The target is a bacterial EthD family reductase: MIKVTVFYGNEEGKSFNMDYYVNTHMPLVQERLTPFGMRYYNVEQGISDTDPNAPPMYVAVGYLLFNDVDGVHEGFKTHGRELVGDVKNFTDIEPKFLISELVA

The starting binder is a nanobody, numbered sequentially rather than by an antibody scheme: DVQLVESGGGLVQAGGSLGLSCAASGTSYRILAMGWYRQAPGKQREMVATSTNYGNKIYADSAKGRFTISRDNAKNTVYLQMNSLKPEDTAVYYCNYFIEYTPHRFEDYWGQGTQVTVSS

Modelled complex:
């Protein structure tokens, strides 16, 4: 299984609309990418650093679960413009991406 | 172990309707998705419809507007209502359950398939 992790950094002066992300963006991502082998997604809201009084490094983290890496690349090749283009509708934070293999 | 029991296939004339069902038994695992796939002779198995535990319903383009997926979480049962059937819908239909059996460990379970035949 392959994981795509999307990080939204905690940046001063920037905003993140979690309701849109959970209720509109991520459902759209799944609708577009399921034909390419996307199986599941999850969304996390940043709470803190390991110091509970320090703000989190990320305000939100999403992850996508795929059958294989080829599906990730073909899915983003086909729908990436639309899906990345939707980011402006819920945040002005530049997302960071990691594509990884589940090993444990 | 998960056991999947499919029903509802058969022979139908073009323009007709069929309802498929698939019940899972013997699982305490978290079911992340329930879905329907099909395989016609000489073709690869393709996704038809998927229902997630978030309530998302995903359809292949060939199924949109004609097929409806639903699920009953209390019975661990997934349904596929197929309307306006065409001869090209003729295939073996398989149910699929996508399971998380331990944290971050995932597995697919497949039914044995049910034949759907649409005559012209």
């Amino acid at each position: 299984m392959i994981k795509v992790t999307v990080f939204y950094g905690n940046e001063e002066g920037k905003s993140f609309n979690m309701d849109y992300y959970v209720n509109t963006h991520m459902p759209l991502v799944q609708e577009r990418l399921t034909p390419f082998g996307m199986r599941y997604y999850n969304v996390e809201q940043g709470i803190s650093d390991t110091d509970p009084n320090a703000p989190p490094m990320y305000v939100a983290v999403g992850y996508l679960l795929f059958n294989d890496v080829d599906g990730v690349h073909e899915g983003f090749k086909t729908h990436g413009r639309e899906l990345v283009g939707d980011v402006k509708n819920f945040t002005d934070i530049e997302p960071k991406f990691l594509i990884s293999e589940l090993v444990a | 172990d998960v056991q999947l029991v499919e029903s509802g296939g058969g022979l139908v004339q073009a323009g007709g309707s069929l309802g498929l069902s698939c019940a899972a038994s013997g699982t305490s695992y978290r079911i992340l998705a329930m879905g329907w796939y099909r395989q016609a002779p000489g073709k690869q198995r393709e996704m038809v419809a998927t229902s997630t535990n978030y309530g998302n319903k995903i359809y292949a383009d060939s199924a949109k507007g004609r097929f409806t997926i639903s699920r009953d979480n209390a019975k661990n049962t997934v349904y596929l209502q197929m309307n306006s059937l065409k001869p090209e819908d003729t295939a073996v239909y398989y149910c699929n359950y996508f399971i998380e059996y331990t944290p971050h460990r995932f597995e697919d379970y497949w039914g044995q398939g049910t034949q759907v035949t649409v005559s012209s």

The site spans target helix residues P27, Q30, E31 and T34, strand residues R39 to N42 and L65, and loop residues M1, L102 and A104. The binder's CDR1 meets Y40, CDR2 bridges strand and helix, and CDR3 reaches R39, L65 and the loops. All structures and binding effects here are computed and would need confirming by experiment. Each trial mutates the best design so far, the incumbent, and is compared with it.

Does the binder mutation N53R strengthen, weaken or preserve predicted binding?

Result: Preserves it, by this estimate. In CDR2, arginine lies against target Y40, which asparagine only grazes, but binder R30 loses its hydrogen bond to that tyrosine. The changes may cancel, and the incumbent stays.

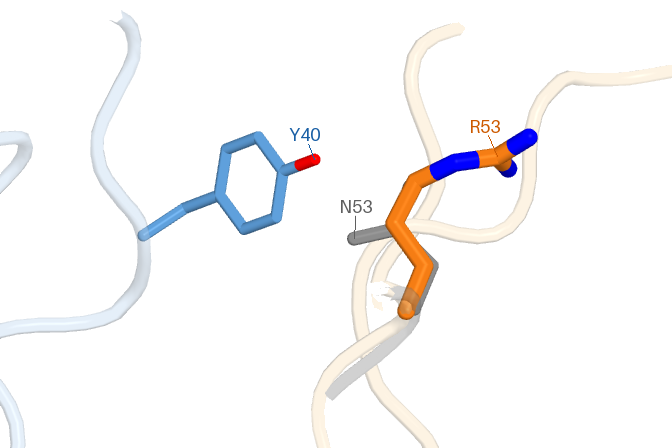
N53R beside target Y40, with the old side chain gray, the new one orange and target residues blue. In every panel, a dashed line is a polar contact in that particular model; the text goes by what most predictions agree on, which may be fewer bonds.

Can N53D be regarded as beneficial for engaging the target?

Result: Yes, in the prediction. Aspartate both rests against target Y40 and hydrogen-bonds to it. A short hydrogen-bond acceptor plausibly suits this tyrosine better than a long, positive arginine. N53D is carried forward.

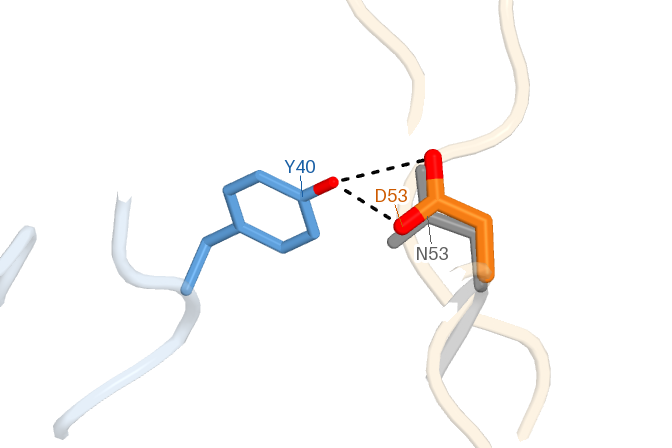
N53D with target Y40.

How does I58V alter the modelled interaction?

Result: It is essentially unaltered. Valine, one carbon smaller, covers the same target helix residues, Q30, E31 and T34, so that carbon seems dispensable. Nearby, binder Y54 trades a hydrogen bond with N42 for one with Q30. The mutation is not kept.

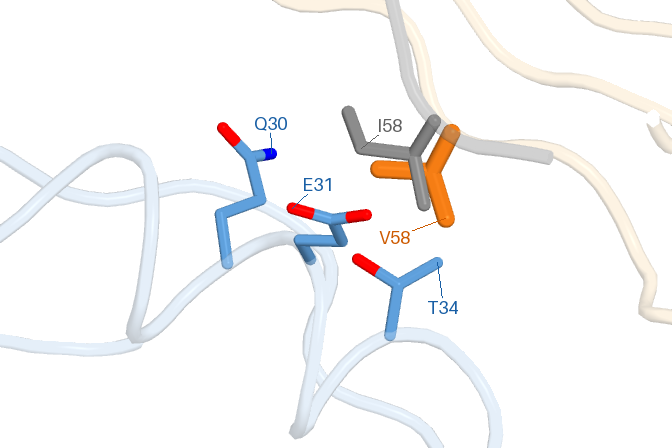
I58V with target Q30, E31 and T34.

Do T52N, Y54H, N56T and I58V together raise predicted binding?

Result: They do, greatly. N52 settles against target Y40, whereas threonine only brushes Q30. H54 keeps tyrosine's contacts with Y40 and Y41, including the backbone bond to Y41, but hydrogen-bonds to Y40 instead of N42. T56 retains the P27 contact and Y41 bond and adds contact with Q30, while V58 still covers the helix. CDR2 seems to fit more closely, though no single mutation can take the credit. All four enter the incumbent.

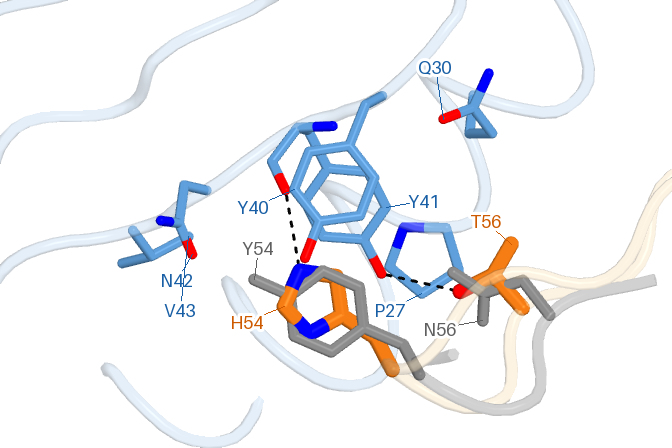
Y54H and N56T among target P27, Q30, Y40, Y41 and N42.

In your opinion, do L32F, D53A, F98L and D108T push predicted affinity up or down?

Result: Down, sharply. No reliable bound arrangement emerges, so the new contacts are unknown. The mutations alter two partners of target Y40, remove binder F98's ring from M1 and R39, and take away the charge that pairs with R39. Any of these could matter, and the set is dropped.

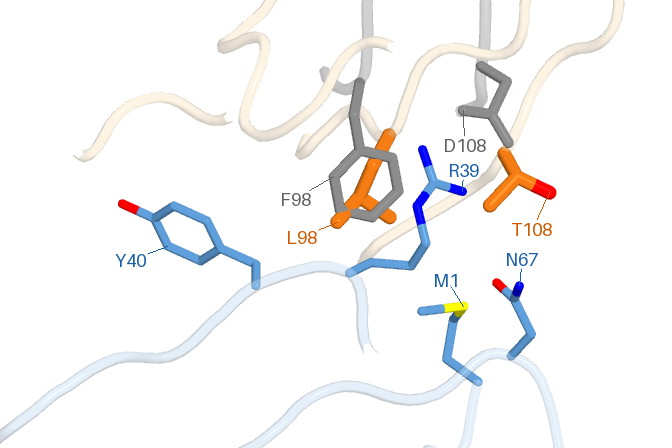
F98L and D108T near target M1, R39 and Y40.

What is your best estimate for R30L: stronger, weaker or preserved binding?

Result: Preserved, by this estimate. Leucine cannot make this CDR1 arginine's hydrogen bond to target Y40 and finds no lasting contact, while binder H54 gains a bond to N42. The arginine's bond appears expendable, but the incumbent stands.

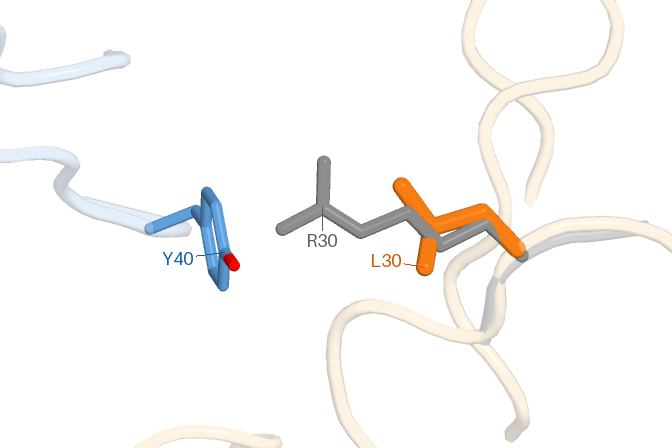
R30L near target Y40.

Is H104T beneficial for engagement of the target?

Result: Yes, it is predicted to help. Histidine in CDR3 only skims target L102 and A104, whereas threonine nestles against both, and binder F98 gains contact with L65. A compact side chain bearing a methyl group probably fits this nonpolar patch better. H104T is kept.

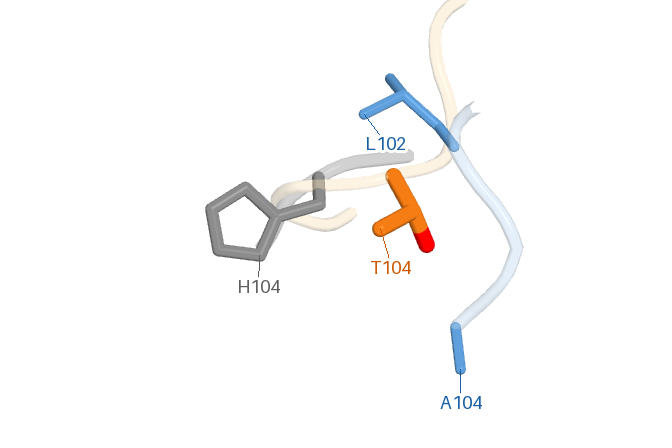
H104T with target L102 and A104.

State how L32D alters the modelled interaction.

Result: It is greatly diminished. Aspartate in CDR1 keeps leucine's contact with target Y40 and even adds a hydrogen bond, but burying a charge against the ring is probably costly. Despite gains elsewhere, binder K64 loses its salt bridge to E31, and T104 its contact with L102. Leucine stays.

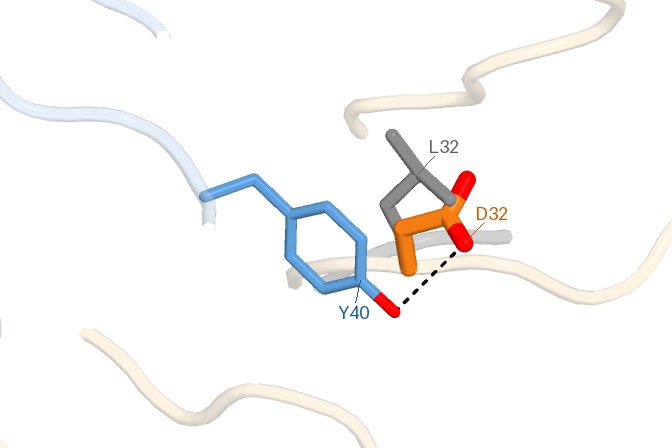
L32D with target Y40.

Say whether N52T, D53N, V58N and F106Y raise predicted binding.

Result: They don't; they lower it substantially. T52 and N53 maintain the contacts with target Y40, and Y106 adds L102 to L65. Polar N58 loses E31 and may suit the helix less well than valine. These modest shifts do not clearly explain the drop, and none of the mutations is kept.

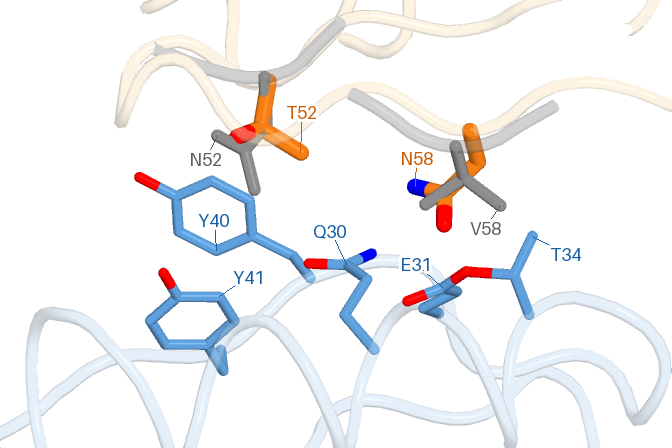
V58N and N52T near target Q30, E31, T34 and Y40.

Would you expect Y101K to push affinity up or down?

Result: Neither direction, the prediction suggests. Neither tyrosine nor lysine at this CDR3 position touches the target consistently, which probably explains why so different a side chain is tolerated. The incumbent is unchanged.

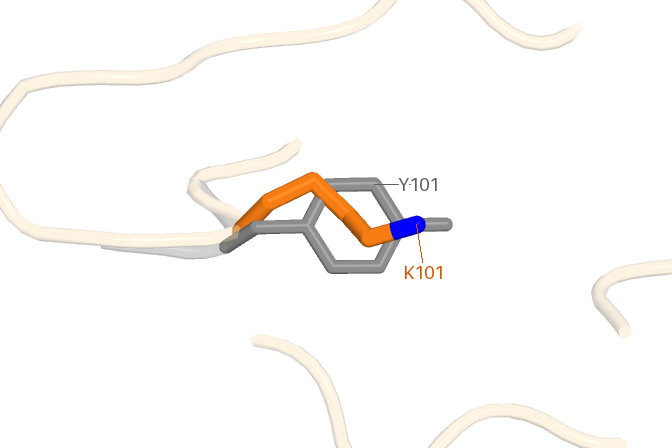
Y101K, with no target residue close enough to be drawn.

Do L32Y, D53M, P103S and T104Y strengthen, weaken or preserve predicted binding?

Result: They weaken it greatly, by this estimate. Y32 still meets target Y40, but M53 lets go of it, binder N52 loses contact with it, and R30 and H54 lose their bonds to it. S103, like proline, only grazes L102, and bulky Y104 keeps A104 but loses L102. Disruption at either patch could be responsible, and the set is discarded.

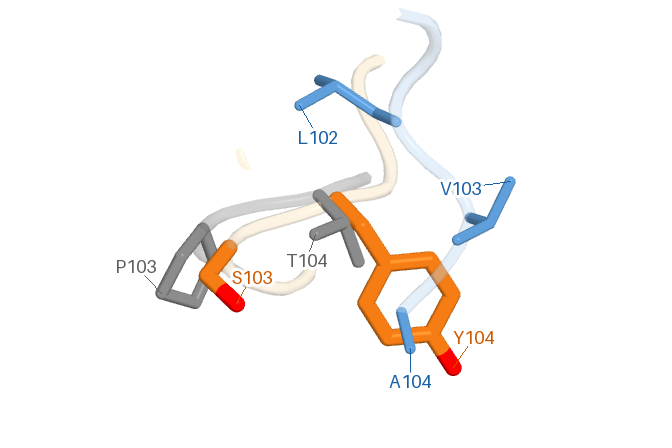
T104Y and P103S beside target L102, V103 and A104.

Can L32S be regarded as beneficial?

Result: No, it is predicted to be detrimental, though less so than L32D. Serine still touches target Y40 but offers little nonpolar surface, and binder T104 again loses L102. New hydrogen bonds elsewhere do not compensate. Both single mutations suggest that leucine's hydrophobic bulk matters, and it is retained.

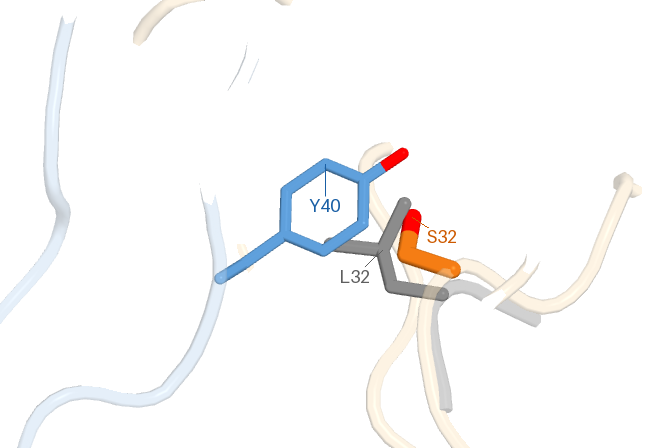
L32S with target Y40.

How does T56F change the modelled interaction?

Result: It is greatly diminished. Phenylalanine keeps target P27 and Q30 and reaches E31, but lacks the hydroxyl that bonds to Y41. The lost bond, perhaps with crowding between helix and strand, likely outweighs the added surface. T56 remains.

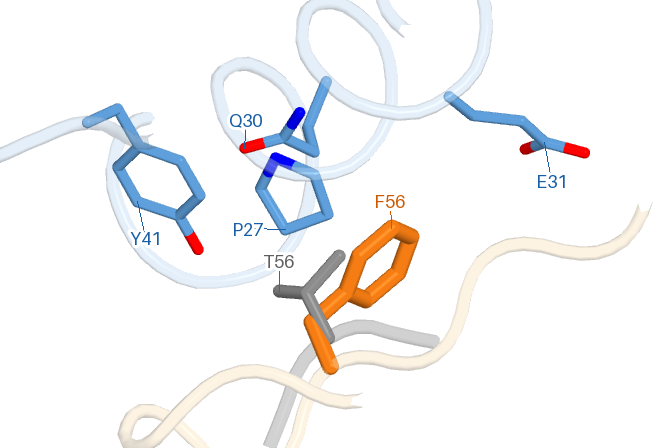
T56F among target P27, Q30, E31 and Y41.

Do L32T, V58T, F106P and D108N raise predicted binding?

Result: They don't; it falls steeply, and the binder cannot be placed with confidence. Threonines replace nonpolar side chains facing target Y40 and the helix, proline removes the ring at L65, and asparagine cannot form a salt bridge with R39. Their separate effects are unknown, and the incumbent stays.

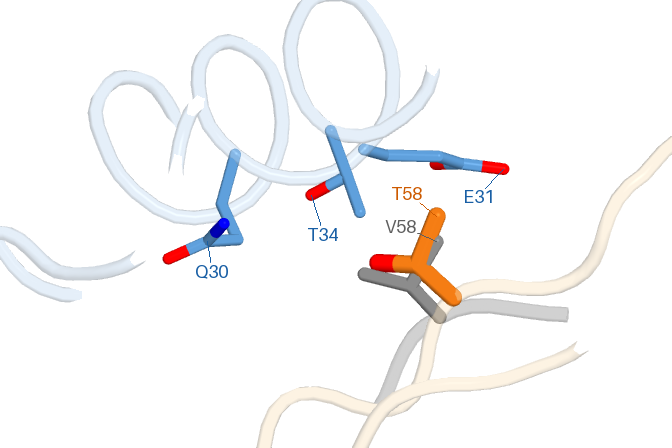
V58T near target Q30, E31 and T34.

Which way do you think L32V, N52T, H54F and T56N push predicted affinity?

Result: Down, by a wide margin. V32 still touches target Y40, but T52 withdraws from it. F54 lies against Y40 and Y41 without histidine's hydrogen bonds to either, and N56 keeps the Y41 bond but loses Q30. A less well anchored CDR2 is one plausible cause. The set is dropped.

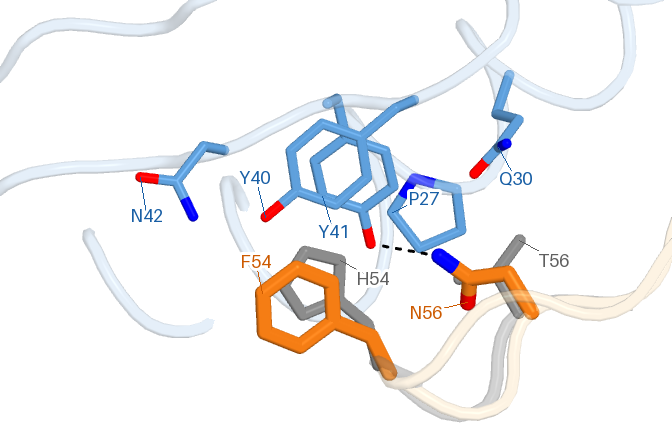
H54F and T56N among target P27, Q30, Y40 and Y41.

By your estimate, do L32R, N52Y, D53N and T56H strengthen, weaken or preserve binding?

Result: They greatly weaken predicted binding. R32 and Y52 touch target Y40, and Y52 adds a hydrogen bond to Q30. However, N53 disengages, H56 keeps only P27, and binder R30 and H54 lose their hold on Y40. The larger side chains may displace their neighbours, and none of the four is adopted.

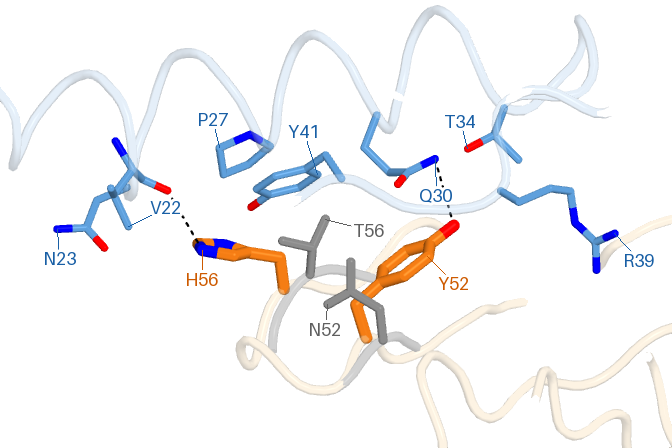
T56H and N52Y near target P27, Q30, T34 and Y41.

Is F106M beneficial for engaging the target?

Result: No, it is inconsequential in the prediction. Flexible, nonpolar methionine keeps the contact with target L65 and adds L102, suggesting that this CDR3 position needs no aromatic ring. The incumbent stands.

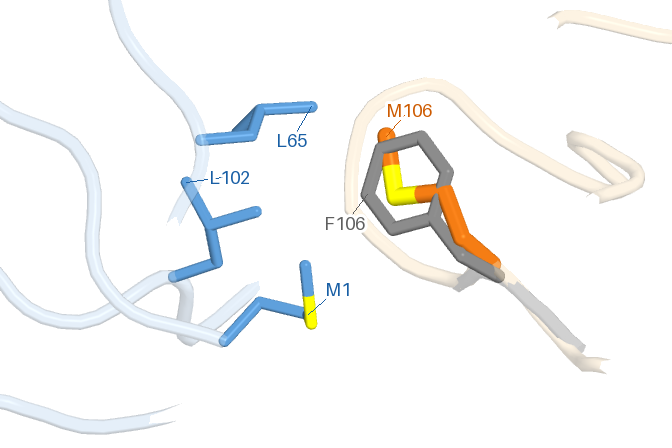
F106M with target M1, L65 and L102.

The best design overall carries T52N, N53D, Y54H, N56T, I58V and H104T. It has a confidently modelled interface and is predicted to bind far better than the starting nanobody: DVQLVESGGGLVQAGGSLGLSCAASGTSYRILAMGWYRQAPGKQREMVATSNDHGTKVYADSAKGRFTISRDNAKNTVYLQMNSLKPEDTAVYYCNYFIEYTPTRFEDYWGQGTQVTVSS

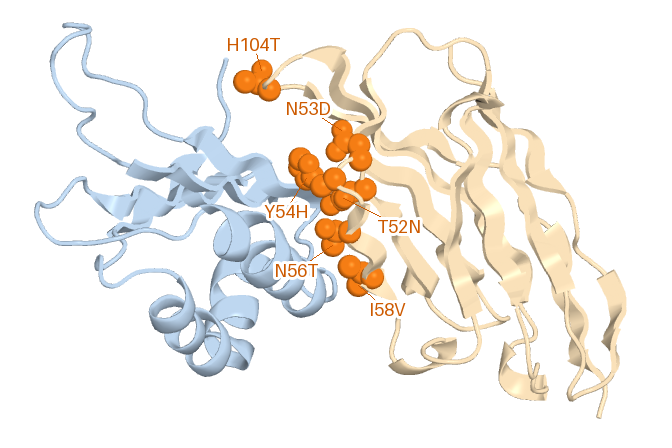
The final complex, with the target pale blue, the binder pale orange and side chains that differ from the start as orange spheres.

The predictions favor a binder built around target Y40 and Y41. They favor hydrophobic leucine at binder position 32, a short acceptor such as aspartate at 53, and small, hydrogen-bonding threonine at 56. N52 and H54 complete this cluster, although their support comes only from combined mutations. Valine or isoleucine at 58 covers the target helix, and framework K64 pairs with E31.

In CDR3, the predictions favor compact threonine at 104 against target L102 and A104, and accept phenylalanine or methionine at 106 against L65. The best design also keeps F98 against R39 and L65, and D108 paired with R39, though neither is tested alone. Positions 30 and 101 appear tolerant. The changes to avoid are acidic or small polar residues at 32 and a bulky ring at 56, with caution warranted for combinations that strip hydrogen bonds from the two target tyrosines.